# Mutating a minibinder against a DUF503 protein

The starting design is an 89-residue minibinder that meets its target, a DUF503 domain-containing protein from Bacillota, with a strand and a helix.

Target sequence: MSHFIGTLIVELHIPQAHSLKEKRSVVKSVIARTREKFNVSVAEVDYHDMWQRAEIAVAVVSGSHTEVDRMLETILIFIQSSFSGDLISVNKEVL

Starting binder: DEEEEEPSRFRLRGEGVLRVVQDGEEIEFRDPLEGIASRREIREFWREMDEELRRAYQRAAEELDLEEPGRYSIRIRLQRLTPEELEEQ

In silico complex, binder last:
Amino acid sequence: MSHFIGTLIVELHIPQAHSLKEKRSVVKSVIARTREKFNVSVAEVDYHDMWQRAEIAVAVVSGSHTEVDRMLETILIFIQSSFSGDLISVNKEVL
Amino acid sequence: DEEEEEPSRFRLRGEGVLRVVQDGEEIEFRDPLEGIASRREIREFWREMDEELRRAYQRAAEELDLEEPGRYSIRIRLQRLTPEELEEQ
Repeated sequence: MSHFIGTLIVELHIPQAHSLKEKRSVVKSVIARTREKFNVSVAEVDYHDMWQRAEIAVAVVSGSHTEVDRMLETILIFIQSSFSGDLISVNKEVL
Repeated sequence: DEEEEEPSRFRLRGEGVLRVVQDGEEIEFRDPLEGIASRREIREFWREMDEELRRAYQRAAEELDLEEPGRYSIRIRLQRLTPEELEEQ
């Protein structure tokens, strides 16, 4: 195998959001910055209608398993620092 | 002692899961994970578990006649601890 696909699915809790509009603003900012900084595929994938929860999925590909691991770790740290709130769940897979 | 600006200790509960396929059947090896960590310490916890799973995968690939590819995942739930819960430690 000369390619690896890594996915990172994170669930965000945004306790300071008091409307759907505020939540979406936070989530869109995180997604946009993540996509710009790391050149990866990223999208909100669940909890679209909840004020204080969001689920974001990230996908990366590389010829190196080690590079996938490093990219996902770096992205996780970046997402963690990119909003005022908590990560509730982190799910990583490498195929 | 004094909490950081983010008085955040988190209870981590989760598992690393290694999935391999042998003779058309998926086999899972699970390694439970628990701990309490600050937001900063979560990075180290993640890295250590990632290395554990990678070593387990390499061992399984060497010792078993595996169908490719094997897969591993890490799943962690994080729960912010209240000051009261933290004092129970």

The binder's third strand runs along the target's last strand, with binder Tyr72, Ile74, Ile76 and Leu78 making backbone hydrogen bonds to target Val94, Lys92, Val90 and Ile88, respectively. Alongside it, the binder's first helix faces the target helix bearing Asp69, Glu73 and Gln80.

Every structure and outcome here comes from computation, not from experiment. Each candidate mutates the binder and is compared with the baseline, the best design up to that point.

## R54A and R77N

Helix residue Arg54 forms a salt bridge with target Asp69, while strand residue Arg77 only grazes target Ile88 and Ser89. Adding R54A and R77N to the binder should make binding weaker.

The candidate has no reliable pose. Losing the salt bridge is a plausible cause, but the two mutations cannot be separated.

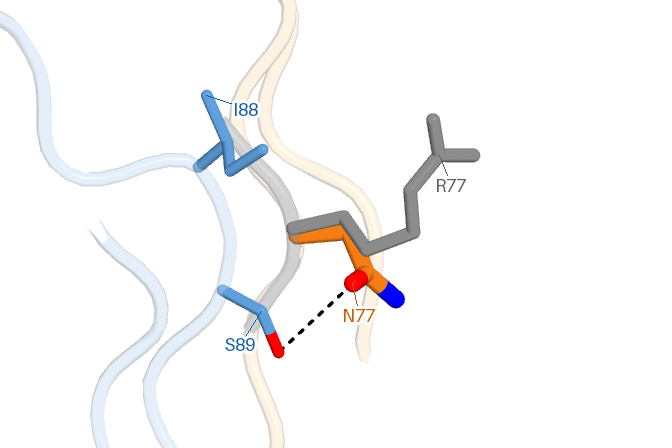
R77N near target Ile88 and Ser89, with the old side chain in gray, the new one in orange and target residues in blue. These views use one predicted model apiece and draw its polar contacts as dashes; the discussion ignores those that don't recur across predictions.

## R47H and I74R

On the helix, Arg47 lies against target Glu73 and pairs with its charge. On the strand, Ile74 shares a backbone hydrogen bond with target Lys92. There is reason to expect that R47H and I74R together weaken binding.

The model cannot place this binder with confidence. Histidine is shorter than arginine and mostly neutral, and the new arginine would bring positive charge near target Lys92. Either could hurt.

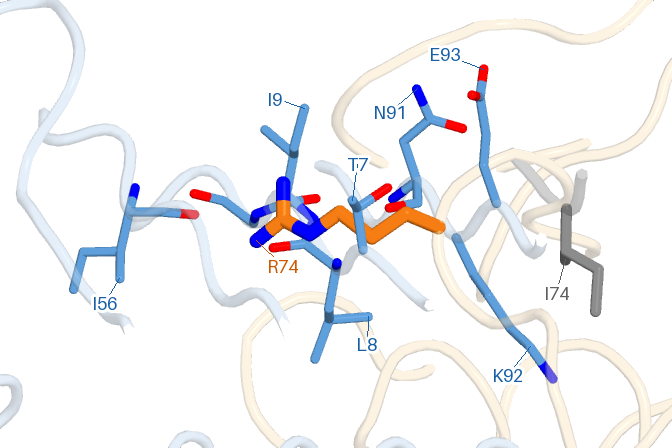
I74R laid onto the earlier pose, with target residues including Leu8, Asn91, Lys92 and Glu93.

## E68Y

Glu68 sits in a binder loop and just brushes target Met1. Compared with the baseline, the binder carrying E68Y shows essentially no change in predicted affinity, and the mutation is not kept.

The tyrosine finds no lasting partner, suggesting that this position is peripheral. Binder Arg39 and Trp46 lose some packing, and binder Asp50 nears target Glu73, without apparent cost.

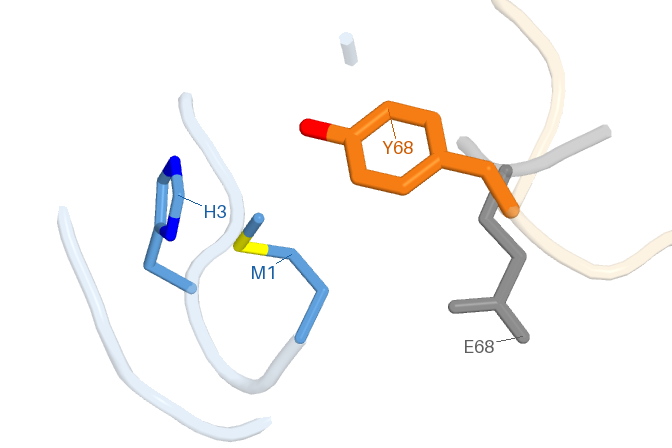
E68Y near target Met1 and His3, with the old binder laid onto the new pose.

## S73D and I76V

Both positions lie on the pairing strand, where Ser73 rests against target Glu93 and Ile76 hydrogen-bonds through its backbone to target Val90. In the model, the combination of S73D and I76V disfavors binding.

No dependable pose emerges. Aspartate may repel target Glu93, and valine offers less hydrophobic bulk, but neither is tested alone.

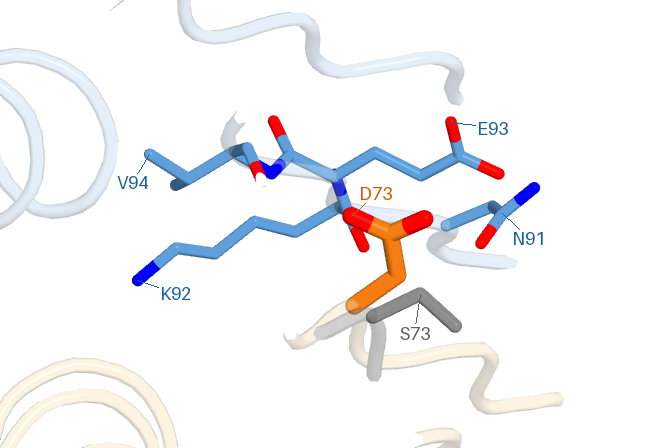
S73D laid onto the earlier pose, beside target Asn91, Lys92, Glu93 and Val94.

## L78N

Leu78 holds one end of the strand pairing through a backbone hydrogen bond to target Ile88. In silico, the L78N variant's affinity declines relative to the baseline.

Its placement is uncertain. Asparagine could make the same backbone bond, so the likelier problem is a polar side chain, less suited to strands, among hydrophobic neighbors.

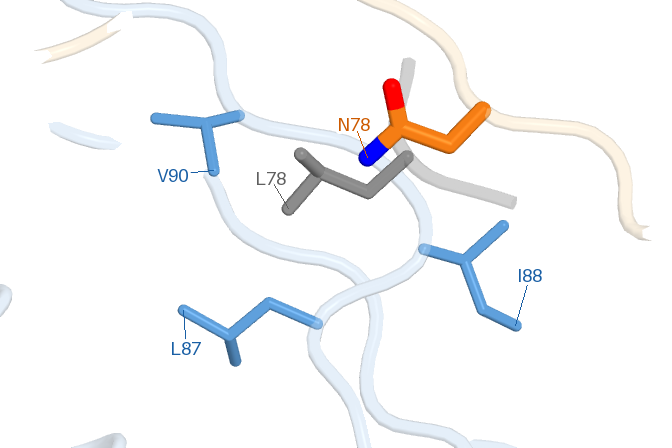
L78N with target Leu87, Ile88 and Val90.

## W46N

Trp46 reaches from the helix to pack against target Leu8, Leu76, Val90 and Lys92. Introducing W46N should loosen binding.

The prediction settles on no clear complex. Tryptophan's broad ring spans the target's helix and sheet, and a small polar amide probably leaves that largely hydrophobic patch uncovered.

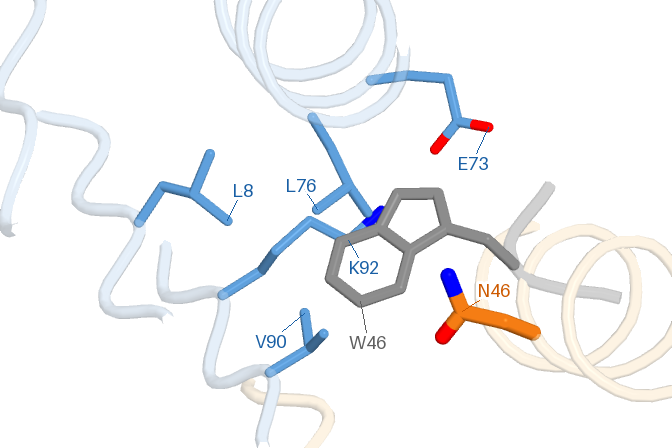
W46N with target Leu8, Glu73, Leu76, Val90 and Lys92.

## R47Q

This candidate changes only Arg47, the helix residue salt-bridged to target Glu73. We can expect R47Q to make binding weaker.

There is no trustworthy pose. Glutamine is fairly long and can hydrogen-bond, but it is neutral, so the positive charge seems to matter opposite this acidic helix.

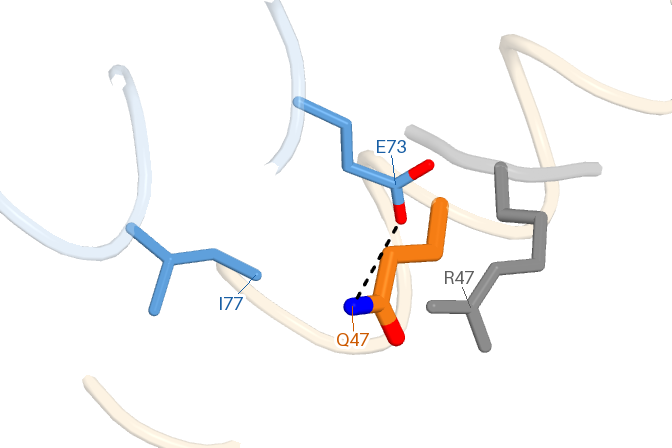
R47Q with target Glu73 and Ile77.

## I74R

Ile74, the backbone partner of target Lys92, now changes on its own. Against the baseline, the binder carrying I74R shows a predicted loss of affinity.

Again the model cannot dock it convincingly, so I74R could account for the earlier result without R47H. A long, charged side chain probably fits poorly where a compact hydrophobic one sat.

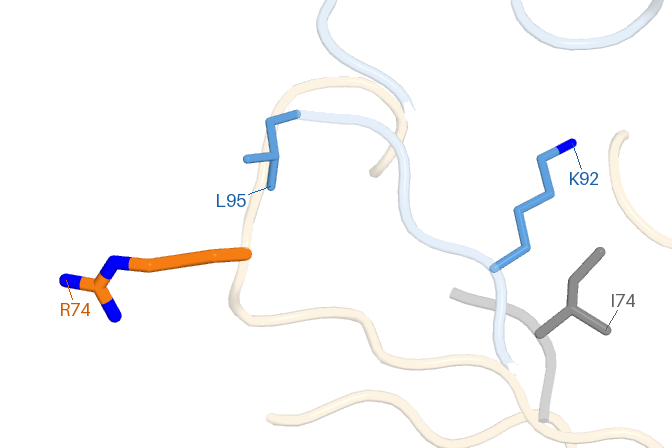
I74R laid onto the earlier pose, with target Lys92 and Leu95.

## L12V and S73A

Leu12, on the binder's first strand, has no consistent target contact, while Ser73 leans on target Glu93. Together, L12V and S73A are predicted to favor binding, and this candidate becomes the baseline.

Val12 also makes no steady contact, and Ala73 only skims target Lys92 and Glu93. Nearby, binder Arg75 gains a salt bridge to target Glu93, and binder Pro69 packs against target Met1. Those contacts may help, but neither mutation can be credited individually.

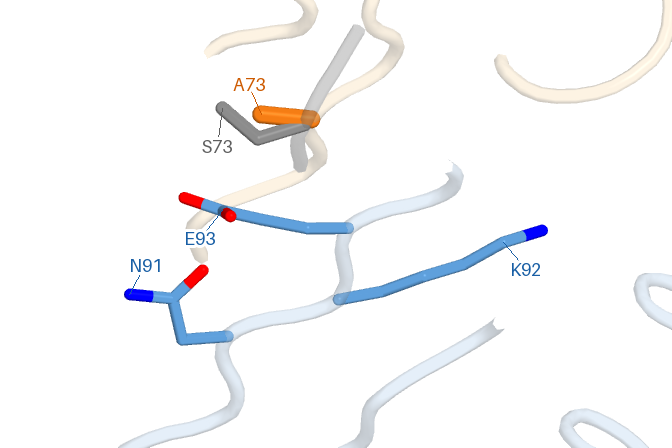
S73A beside target Asn91, Lys92 and Glu93.

## I76L

Binder Ile76 sits midway along the strand pairing, bonded to the backbone of target Val90. In silico, the I76L variant's affinity improves over the baseline, and the mutation is carried forward.

Leu76 keeps the same hydrogen bond, so the contacts do not explain the gain. Leucine's different branching may simply fit better between the binder's strand and helix.

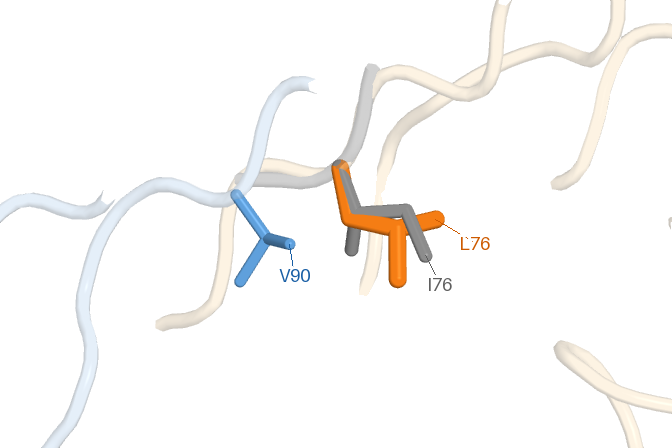
I76L opposite target Val90.

## D50E and I74Y

Helix residue Asp50 forms a salt bridge with target Lys92, but it also touches target Asp69 and lies near Glu73, both like charges. Ile74 now packs against target Lys92 as well as bonding to its backbone. Adding D50E and I74Y should make binding much weaker.

No credible pose is found. Both replacements are larger and might crowd the space around target Lys92, though either alone could be responsible.

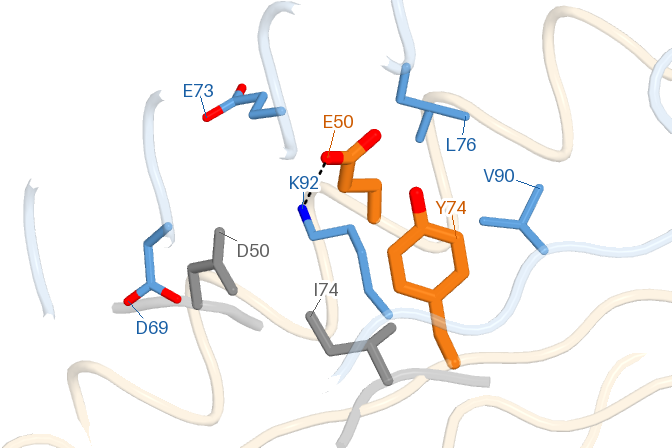
D50E and I74Y with target Asp69, Glu73, Leu76, Val90 and Lys92.

## R77A

In the current baseline, strand residue Arg77 sits close to the like charge of target Arg53. There is reason to expect that R77A weakens binding sharply.

The pose becomes unreliable, which removing a repulsion does not explain. Arginine may offer something else, such as attraction to nearby target Glu11. The earlier candidate with asparagine here is consistent with that reading.

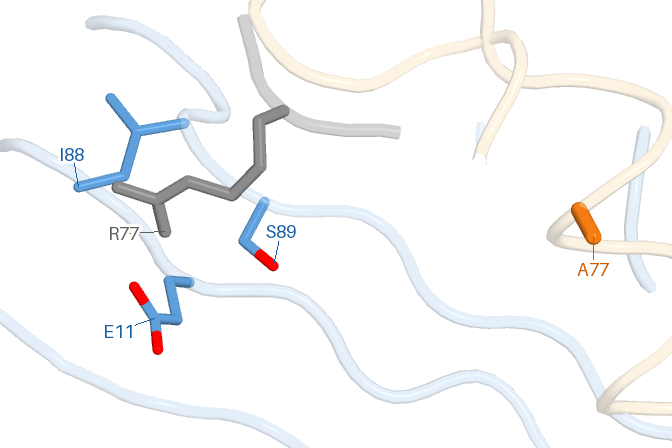
R77A laid onto the earlier pose, with target Glu11, Ile88 and Ser89.

## L78K

Leu78 now packs against target Leu87 and Ile88 in addition to making its backbone bond. Relative to the baseline, the binder carrying L78K shows a large drop in computed affinity.

Lys78 keeps the backbone bond and gains a salt bridge to target Asp86, but the hydrophobic packing disappears. Despite small gains elsewhere, binder Phe10 loses its contact with target Asp86, Arg39 its hydrogen bond to target Gly85, and Arg47 its salt bridge to target Glu73. Together with L78N, this suggests that the site needs a nonpolar side chain, and that a new salt bridge is a poor substitute.

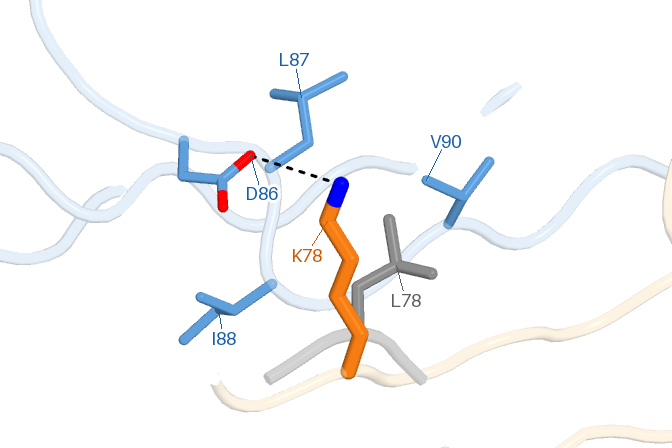
L78K with target Asp86, Leu87, Ile88 and Val90.

## D50R and R80H

Asp50 lies among target Asp69, Glu73 and Lys92, while Arg80, farther along the pairing strand, forms a salt bridge with target Asp86. The combination of D50R and R80H strongly disfavors binding in the model.

The binder's position is left unresolved. Arg50 might suit the two acids, but it is bulky and would face target Lys92, while His80 probably gives up a salt bridge. Their shares of the loss are unknown.

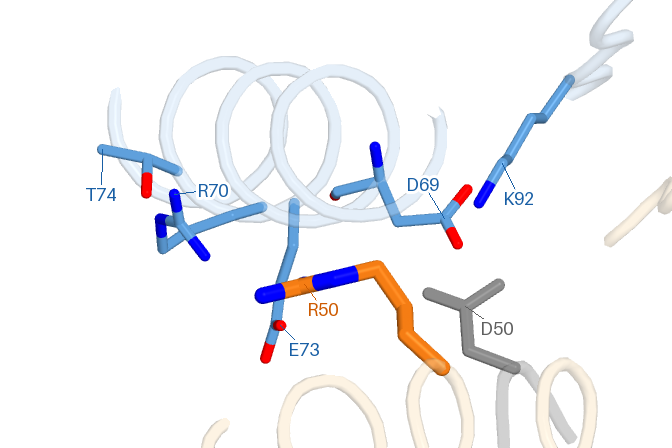
D50R laid onto the earlier pose, with target Asp69, Arg70, Glu73, Thr74 and Lys92.

## R39L

From the helix, Arg39 packs against target Gln80, hydrogen-bonds to the backbone of target Gly85 and forms a salt bridge with target Asp86. In silico, the R39L variant's affinity falls far below the baseline's.

No convincing complex forms. Leucine can supply neither the hydrogen bond nor the charge, which likely explains the loss.

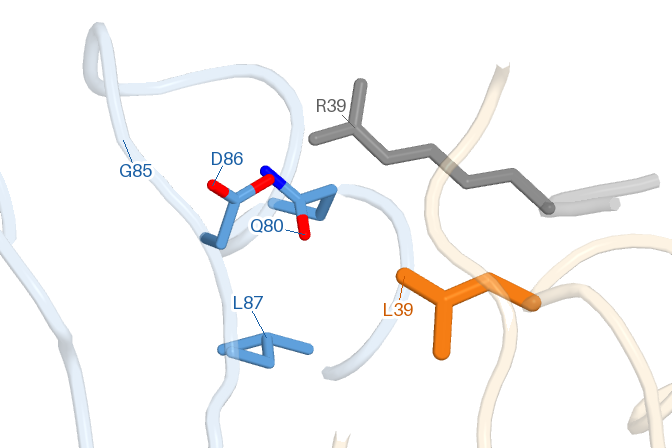
R39L with target Gln80, Gly85, Asp86 and Leu87.

## R80Y

Here strand residue Arg80, another partner of target Asp86, changes alone. Putting R80Y into the binder should weaken binding considerably.

The model finds no firm placement. Tyrosine is uncharged, as histidine mostly is, so both results at this position point to a need for positive charge beside target Asp86.

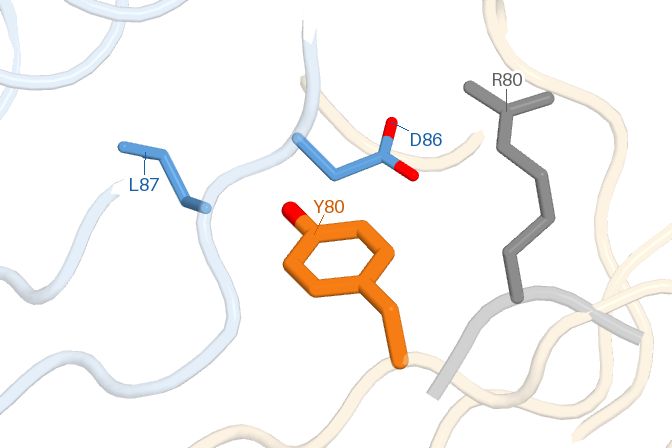
R80Y laid onto the earlier pose, with target Asp86 and Leu87.

## D50S

Asp50 still balances attraction to target Lys92 against repulsion from target Asp69 and Glu73. There is reason to expect that D50S makes binding stronger, and it is kept.

Ser50 packs against target Asp69 and hydrogen-bonds to target Lys92. Binder Arg54 gains packing with target His65 and Thr66, and binder Tyr57 with His65, although binder Arg75 loses its salt bridge to target Glu93. A small, neutral side chain probably relieves the repulsion and lets the helices settle together, something the larger, charged glutamate and arginine would be unlikely to do.

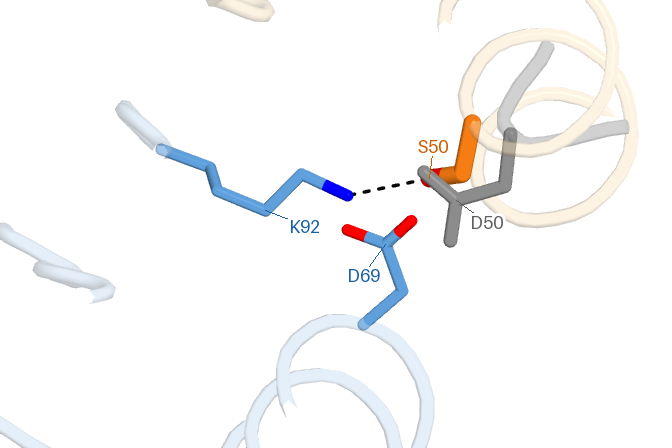
D50S with target Asp69 and Lys92.

## The resulting design

The best design carries L12V, D50S, S73A and I76L. It is predicted to bind far better than the starting design, and its interface is modelled with confidence.

Final binder: DEEEEEPSRFRVRGEGVLRVVQDGEEIEFRDPLEGIASRREIREFWREMSEELRRAYQRAAEELDLEEPGRYAIRLRLQRLTPEELEEQ

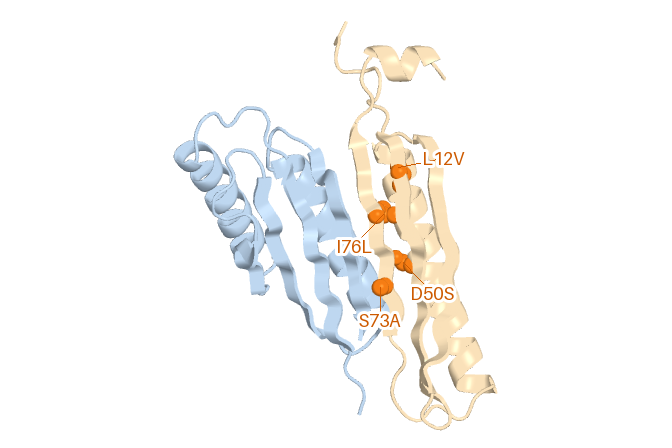
The final complex, with the target in pale blue, the binder in pale orange and the side chains that differ from the start as orange spheres.

## What this target wants

The predictions favor a binder that pairs a strand with the target's Ile88 to Val94 stretch and keeps hydrophobic side chains along it: isoleucine at binder position 74, and leucine at 76 and 78. On the binder's helix, the large ring of Trp46 covers the patch around target Leu76 and Val90.

Arginines supply the charge pairing. Binder Arg39 and Arg80 meet target Asp86, Arg47 meets target Glu73, and Arg77 reaches target Glu11 in the final model. Binder Arg54 pairs with target Asp69, though it was never changed alone. Binder position 50 does best with a small, neutral hydrogen-bonding residue, and alanine at 73 and valine at 12 are favored as a pair.

The changes the predictions argue against are neutralizing those arginines, replacing Trp46 with a small polar residue, and putting charged or polar side chains at binder positions 74 and 78. With less certainty, they also discourage bulk at 50 and an acid opposite target Glu93.